Researcher: The target is a bacterial PIN domain-containing protein, possibly one domain of a longer chain: MKFLLDSVICIDHFNGIDAATDFIRGEKESSLISVITRAEVLTGFGDDIPRDVFALLDALPHLPIERETADHAALLRQRYHWKLPDAFQAALALQYDCKLVTRNTKDFDPERHGFVIVPYRT

The starting binder is a nanobody, numbered sequentially along its chain: EVQLLESGGGLVQPGGSLRLSCAASGRSVLLYIIGWFRQAPGKGREFVATISLLNGRTYYGDSVKGRFTISRDNSKNTAYLQMNSLRAEDTAVYYCAALEPVYSSTLTLSNVEYWGQGTQVTVSS

How does it sit?

Modeller: All structures and outcomes here are computed, with each effect drawn from comparing predicted interfaces rather than from measurement. In the binder's CDR1, Leu30 and Leu31 rest on a target helix around Leu75. CDR2 covers target His72, Leu94 and Gln95 and forms a salt bridge to Asp97. CDR3 reaches target Arg79 and Tyr80 and hydrogen-bonds to the backbone of Gly114.

Researcher: The first step is Ser28Phe + Tyr103Ser. In CDR1, Ser28 only grazes target Leu75 and Arg79, while Tyr103 in CDR3 makes a backbone hydrogen bond with target Gly114. What happens?

Modeller: Predicted affinity increases greatly, and both changes are carried forward. Phe28 lies against target Gln78 and Arg79, whose long side chains offer a surface for a ring. Ser103 keeps the backbone bond. The new packing is a plausible cause, but the two changes arrive together, so neither can take the credit.

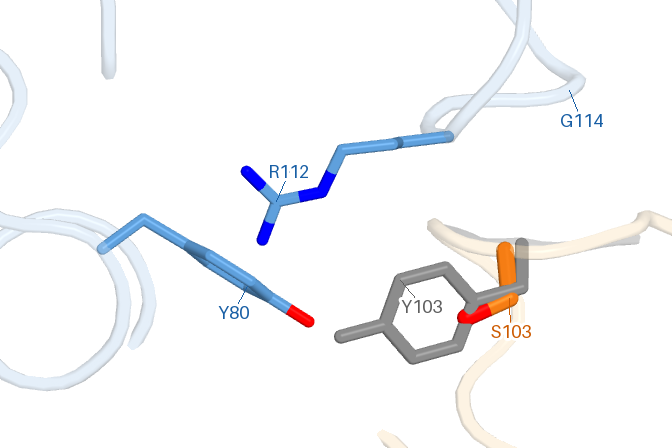
Tyr103Ser near target Tyr80, Arg112 and Gly114, with the old side chain gray, the new one orange and target residues blue. These views use one predicted model apiece and draw its polar contacts as dashes; the text follows the consensus of the predictions, so the two can differ.

Researcher: What about Phe28Met + Leu30Thr? Phe28 has that contact with target Gln78 and Arg79, and Leu30 brushes target Leu75.

Modeller: There is a large predicted loss, so the running best stands. The binder can no longer be placed reliably, leaving no contacts to interpret. Giving up a flat ring and a hydrophobic leucine together may weaken the hold of CDR1.

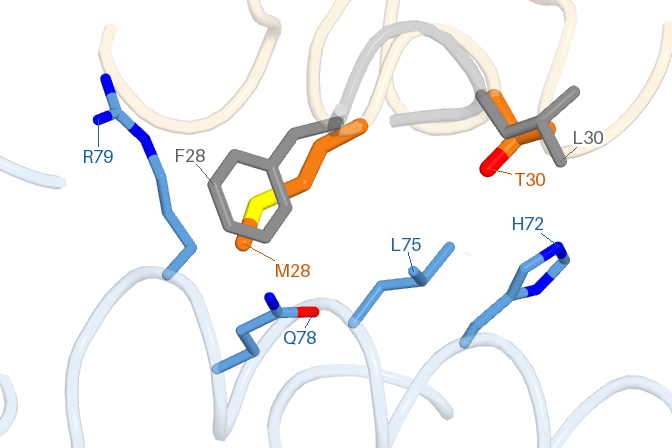
Phe28Met + Leu30Thr, with target His72, Leu75, Gln78 and Arg79.

Researcher: And Phe28Gln + Leu30Val, replacing the same two residues along that target helix?

Modeller: The modelled interface deteriorates sharply, and the pair is dropped. Gln28 barely reaches target Leu75, and Val30 skims His72 and Leu75. Binder Tyr32 gains a hydrogen bond to target Arg79, while binder Asn55 loses one to target Asp97. The vanished ring packing probably matters, though the valine may contribute.

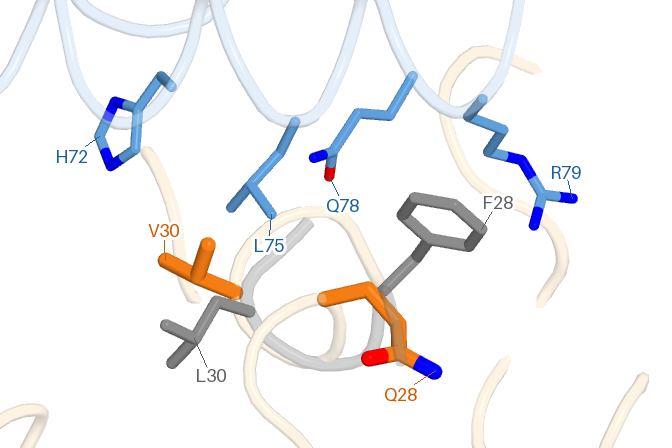
Phe28Gln + Leu30Val, with target His72, Leu75, Gln78 and Arg79.

Researcher: Ser52 in CDR2 has no lasting contact with the target. How does Ser52Asn fare?

Modeller: It is expected to hurt, so serine stays. Asn52 makes no steady contact either, and the contacts don't explain the result.

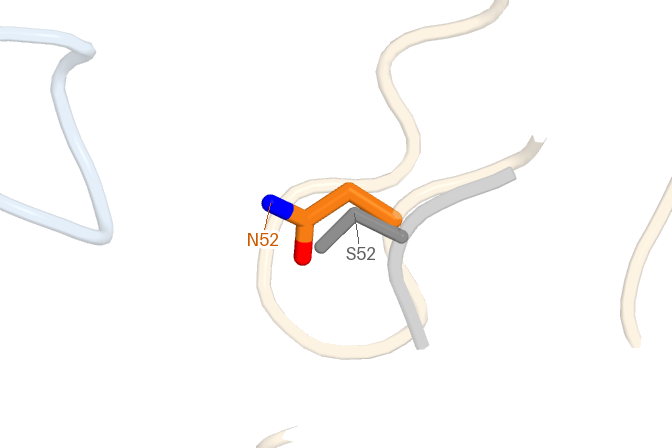
Ser52Asn, with no target residue close enough to draw.

Researcher: Leu99 in CDR3 also lacks a steady target contact. What does Leu99Arg do?

Modeller: It brings a predicted gain and joins the running best. Arg99 has no consistent partner on the target, and binder Asn55 loses its hydrogen bond to target Asp97. The contacts offer no explanation; an indirect effect on loop shape or overall charge is only a guess.

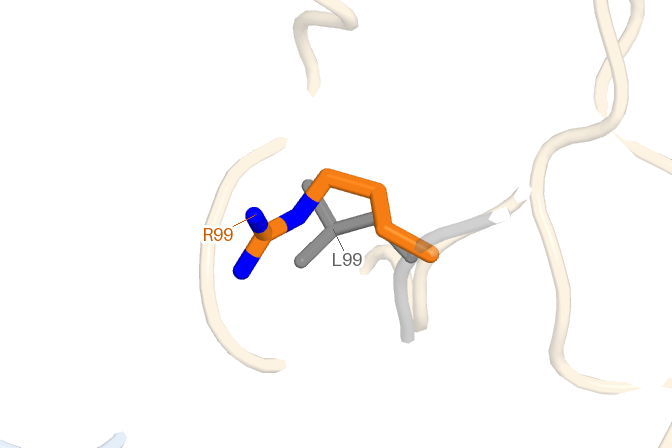
Leu99Arg, with no target residue near enough to show.

Researcher: Leu30 rests on target Leu75. What about Leu30Ile?

Modeller: Predicted affinity decreases, and leucine is kept. Ile30 only grazes target His72 and Leu75. Binder Leu31 also comes off Leu75, and binder Val102 off target Tyr80 and His113. Isoleucine branches next to the backbone, which may shift how the whole binder sits.

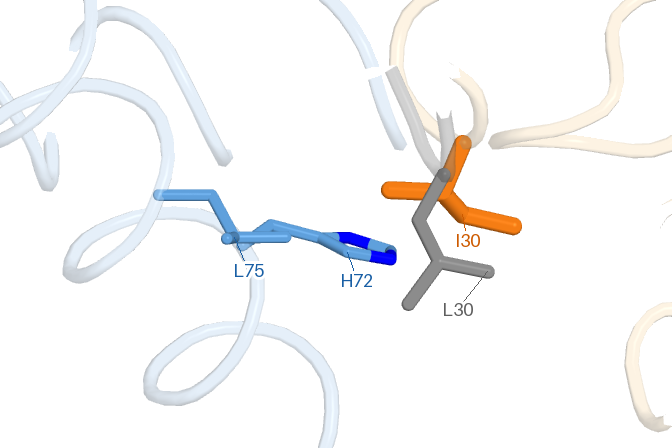
Leu30Ile, with target His72 and Leu75.

Researcher: Now Leu31Ile + Arg57Asn. Leu31 sits on target Leu75 and Leu76, and Arg57 in CDR2 lies against target Asp97 in a salt bridge.

Modeller: The predicted loss is large, and neither change is kept. Ile31 still contacts both leucines, but the short, neutral Asn57 hardly reaches Asp97, and binder Val102 loses target His113. The missing charge pair is the likeliest cause, although this step doesn't isolate it.

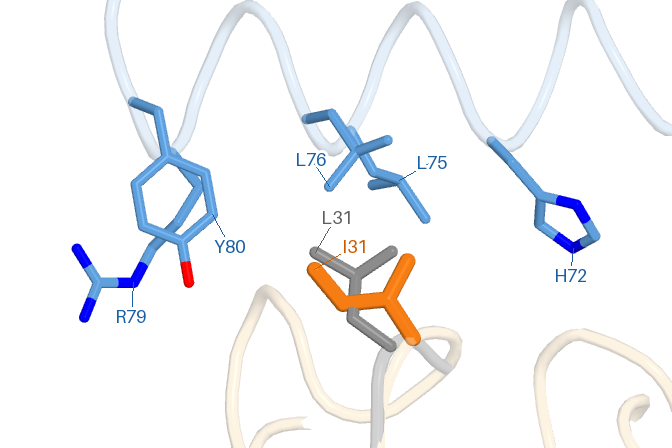
Leu31Ile, with target His72, Leu75, Leu76, Arg79 and Tyr80.

Researcher: What does Leu31Phe do at that contact with target Leu75 and Leu76?

Modeller: It is expected to hurt badly, so Leu31 remains. No dependable binding position emerges. Both side chains are hydrophobic, which suggests that the ring's size or shape is at fault.

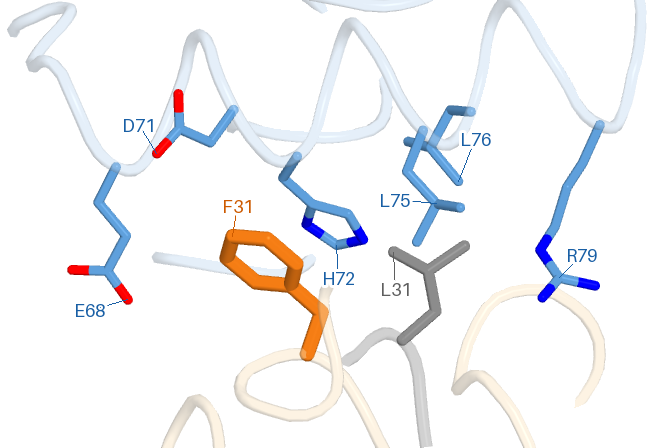
Leu31Phe, with target Glu68, Asp71, His72, Leu75, Leu76 and Arg79.

Researcher: In the running best, Ser103 hydrogen-bonds to the backbone of target Arg112, besides its backbone pairing with Gly114. And Ser103Glu?

Modeller: The modelled interface deteriorates, and serine is retained. Glu103 keeps the Gly114 bond but loses the one to Arg112, and forms no salt bridge with that arginine. A short hydroxyl can donate a hydrogen bond to a backbone carbonyl, whereas a carboxylate cannot, which may explain the difference.

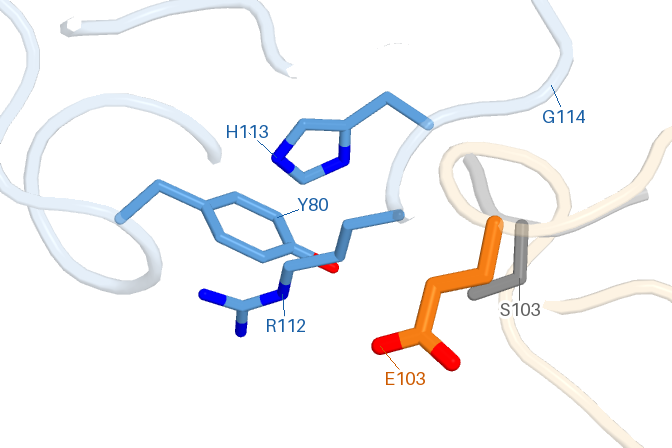
Ser103Glu, with target Tyr80, Arg112, His113 and Gly114.

Researcher: Pro101 in CDR3 makes only glancing contact with target Leu94. How about Pro101Val?

Modeller: Predicted affinity increases, and Val101 is carried forward. It packs against Leu94, and binder Asn55 regains its hydrogen bond to target Asp97. A small branched hydrocarbon seems to suit that leucine, and removing proline's backbone restriction may also let the loop settle.

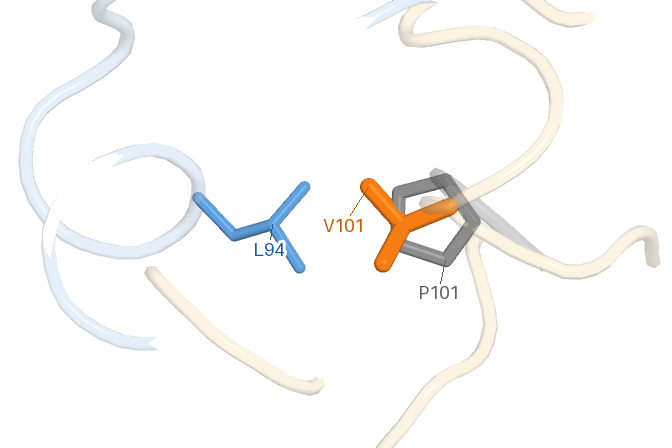
Pro101Val, with target Leu94.

Researcher: Phe28 still lies on target Gln78 and Arg79. What does Phe28Tyr do?

Modeller: Predicted affinity is essentially unchanged, so the running best keeps phenylalanine. Tyr28 covers the same two residues. The ring appears to be what counts, with the hydroxyl adding no evident benefit.

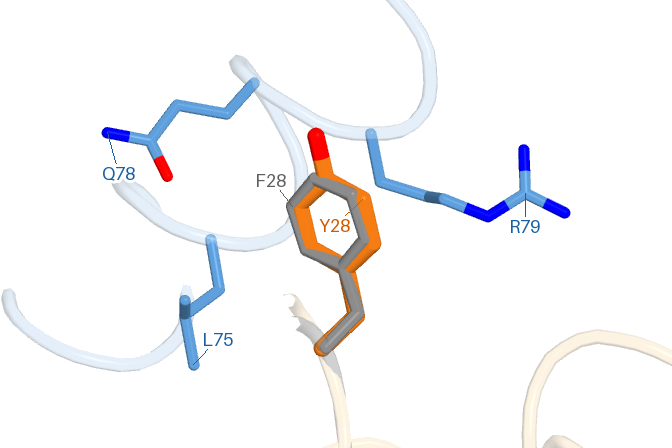
Phe28Tyr, with target Leu75, Gln78 and Arg79.

Researcher: Leu54 in CDR2 nestles against target His72, Leu94 and Gln95. What about Leu54His?

Modeller: That gives a predicted loss and is set aside. His54 touches the same three residues, so the list of partners doesn't explain it. A flat, more polar ring may simply match this partly hydrophobic patch less well.

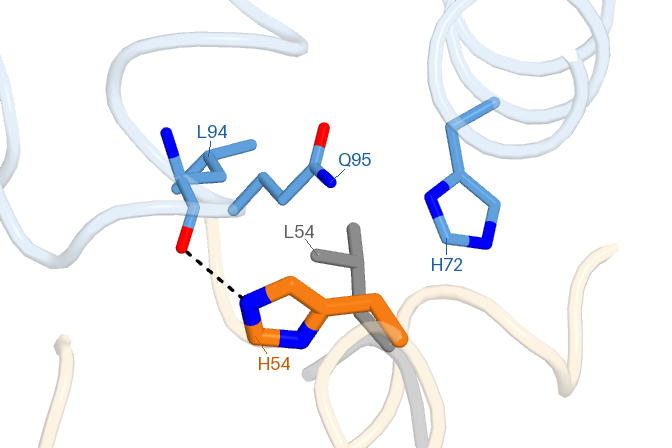
Leu54His, with target His72, Leu94 and Gln95.

Researcher: Consider Glu100Tyr + Val101Phe in CDR3. Glu100 has a salt bridge with target Arg79 and a hydrogen bond to Tyr80, and Val101 contacts target Leu94.

Modeller: Predicted affinity decreases steeply, and both are discarded. The binder has no trustworthy placement. The pair removes a charge partner and puts two bulky rings side by side, and either could be responsible.

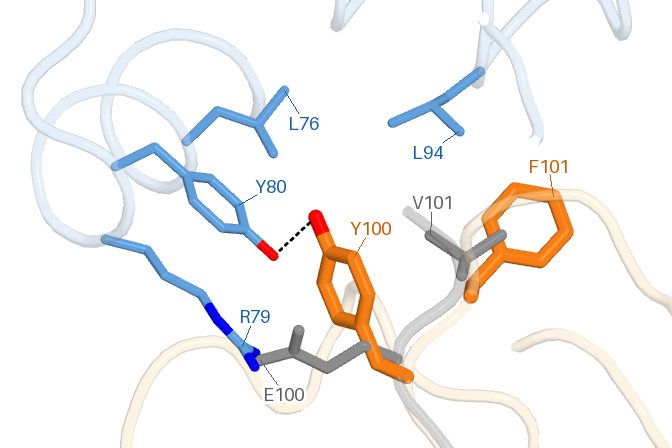
Glu100Tyr + Val101Phe, with target Leu76, Arg79, Tyr80 and Leu94.

Researcher: Asn55 in CDR2 touches target Gln95 and hydrogen-bonds to Asp97 and the backbone of Leu94. How does Asn55Tyr fare?

Modeller: It is expected to hurt, so asparagine stays. Tyr55 lies on target His72, Leu94 and Gln95 but makes neither hydrogen bond, and binder Leu54 loses Leu94 and Gln95. Binder Arg57 picks up bonds to the backbone of those two residues, apparently without making up the difference. The ring seems to take over space that Leu54 uses better.

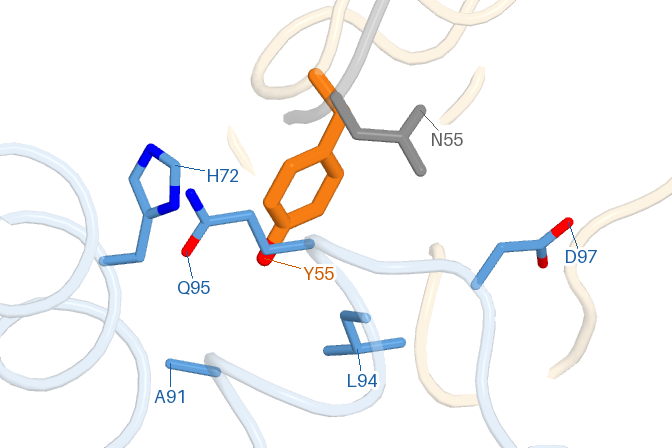
Asn55Tyr, with target His72, Ala91, Leu94, Gln95 and Asp97.

Researcher: Val102 in CDR3 sits among target Tyr80, His113 and Phe115, with a backbone bond to Gly114. And Val102Ile?

Modeller: The modelled interface deteriorates, and valine is kept. Ile102 retains all those contacts and even reaches target Trp82, so no lost contact accounts for it. The extra carbon may crowd an aromatic pocket that valine already fills.

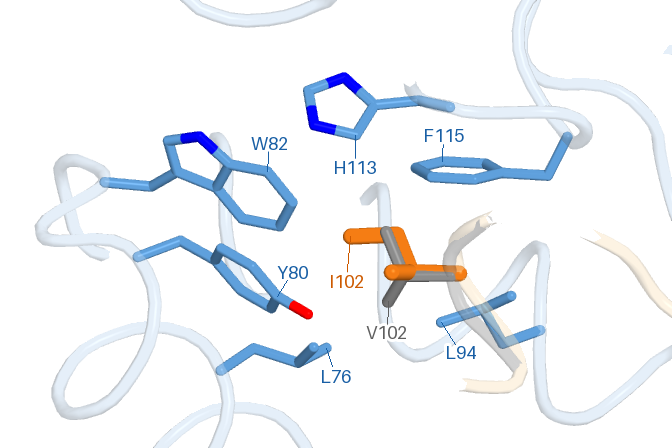
Val102Ile, with target Leu76, Tyr80, Trp82, Leu94, His113 and Phe115.

Researcher: What about Leu31Phe now that Val101 is in place? Leu31 here contacts target Leu75, Leu76 and Arg79.

Modeller: Again there is a large predicted loss, and the running best stands. This time Phe31 lands on target Asp71 and His72, away from the leucines. Binder Phe28 slides from target Gln78 and Arg79 to Leu75, binder Leu30 moves from Leu75 to target Glu68, and binder Val102 picks up target Leu76. The ring apparently cannot fit leucine's place, pushing CDR1 along the helix.

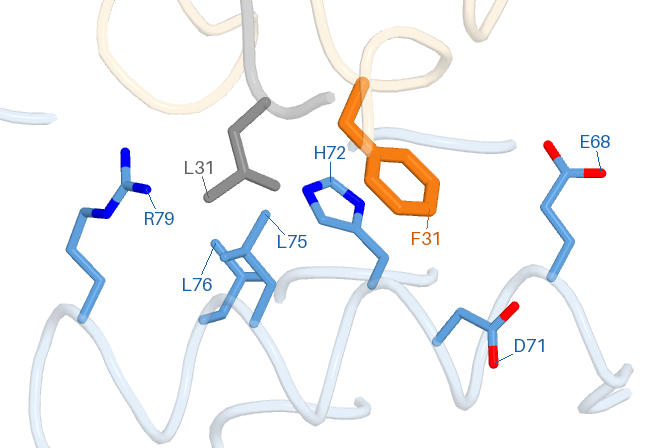
Leu31Phe, with target Glu68, Asp71, His72, Leu75, Leu76 and Arg79.

Researcher: Which design is best overall?

Modeller: The one carrying Ser28Phe + Leu99Arg + Pro101Val + Tyr103Ser, with a confidently modelled interface and a large predicted gain over the start: EVQLLESGGGLVQPGGSLRLSCAASGRFVLLYIIGWFRQAPGKGREFVATISLLNGRTYYGDSVKGRFTISRDNSKNTAYLQMNSLRAEDTAVYYCAAREVVSSSTLTLSNVEYWGQGTQVTVSS

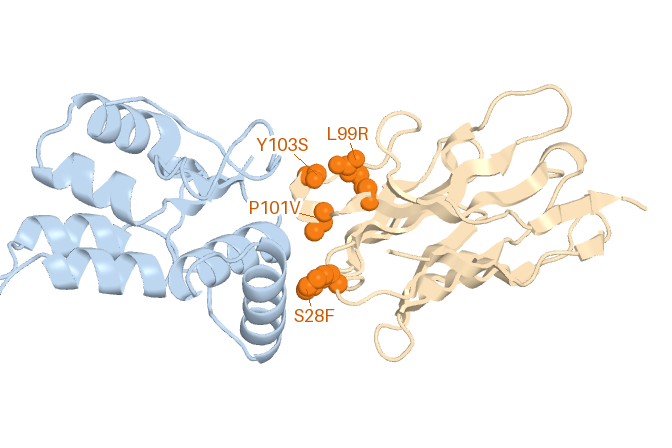
The final complex, with the target pale blue, the binder pale orange and side chains that differ from the start as orange spheres.

Researcher: So what does this target want from a binder?

Modeller: In CDR1, the predictions favor an aromatic ring at 28 over target Gln78 and Arg79, and leucines at 30 and 31 against the Leu75 helix. In CDR2, they favor Leu54 on target His72, Leu94 and Gln95, with a compact hydrogen-bonding Asn55 beside it. In CDR3, they favor valine at 101 against target Leu94, valine at 102 in the pocket of target Tyr80, His113 and Phe115, and serine at 103 by the target's Gly114 backbone. Binder Ser52 and Arg99 are preferred for reasons the contacts don't reveal.

The salt bridges from binder Arg57 to target Asp97 and from binder Glu100 to target Arg79 look worth keeping, though each is removed only alongside another change. The predictions argue against rings at binder positions 31, 54 and 55, isoleucine at 30 or 102, and glutamate at 103. Where a side chain already fits, extra bulk or a different shape is generally expected to hurt, even if it touches more of the target.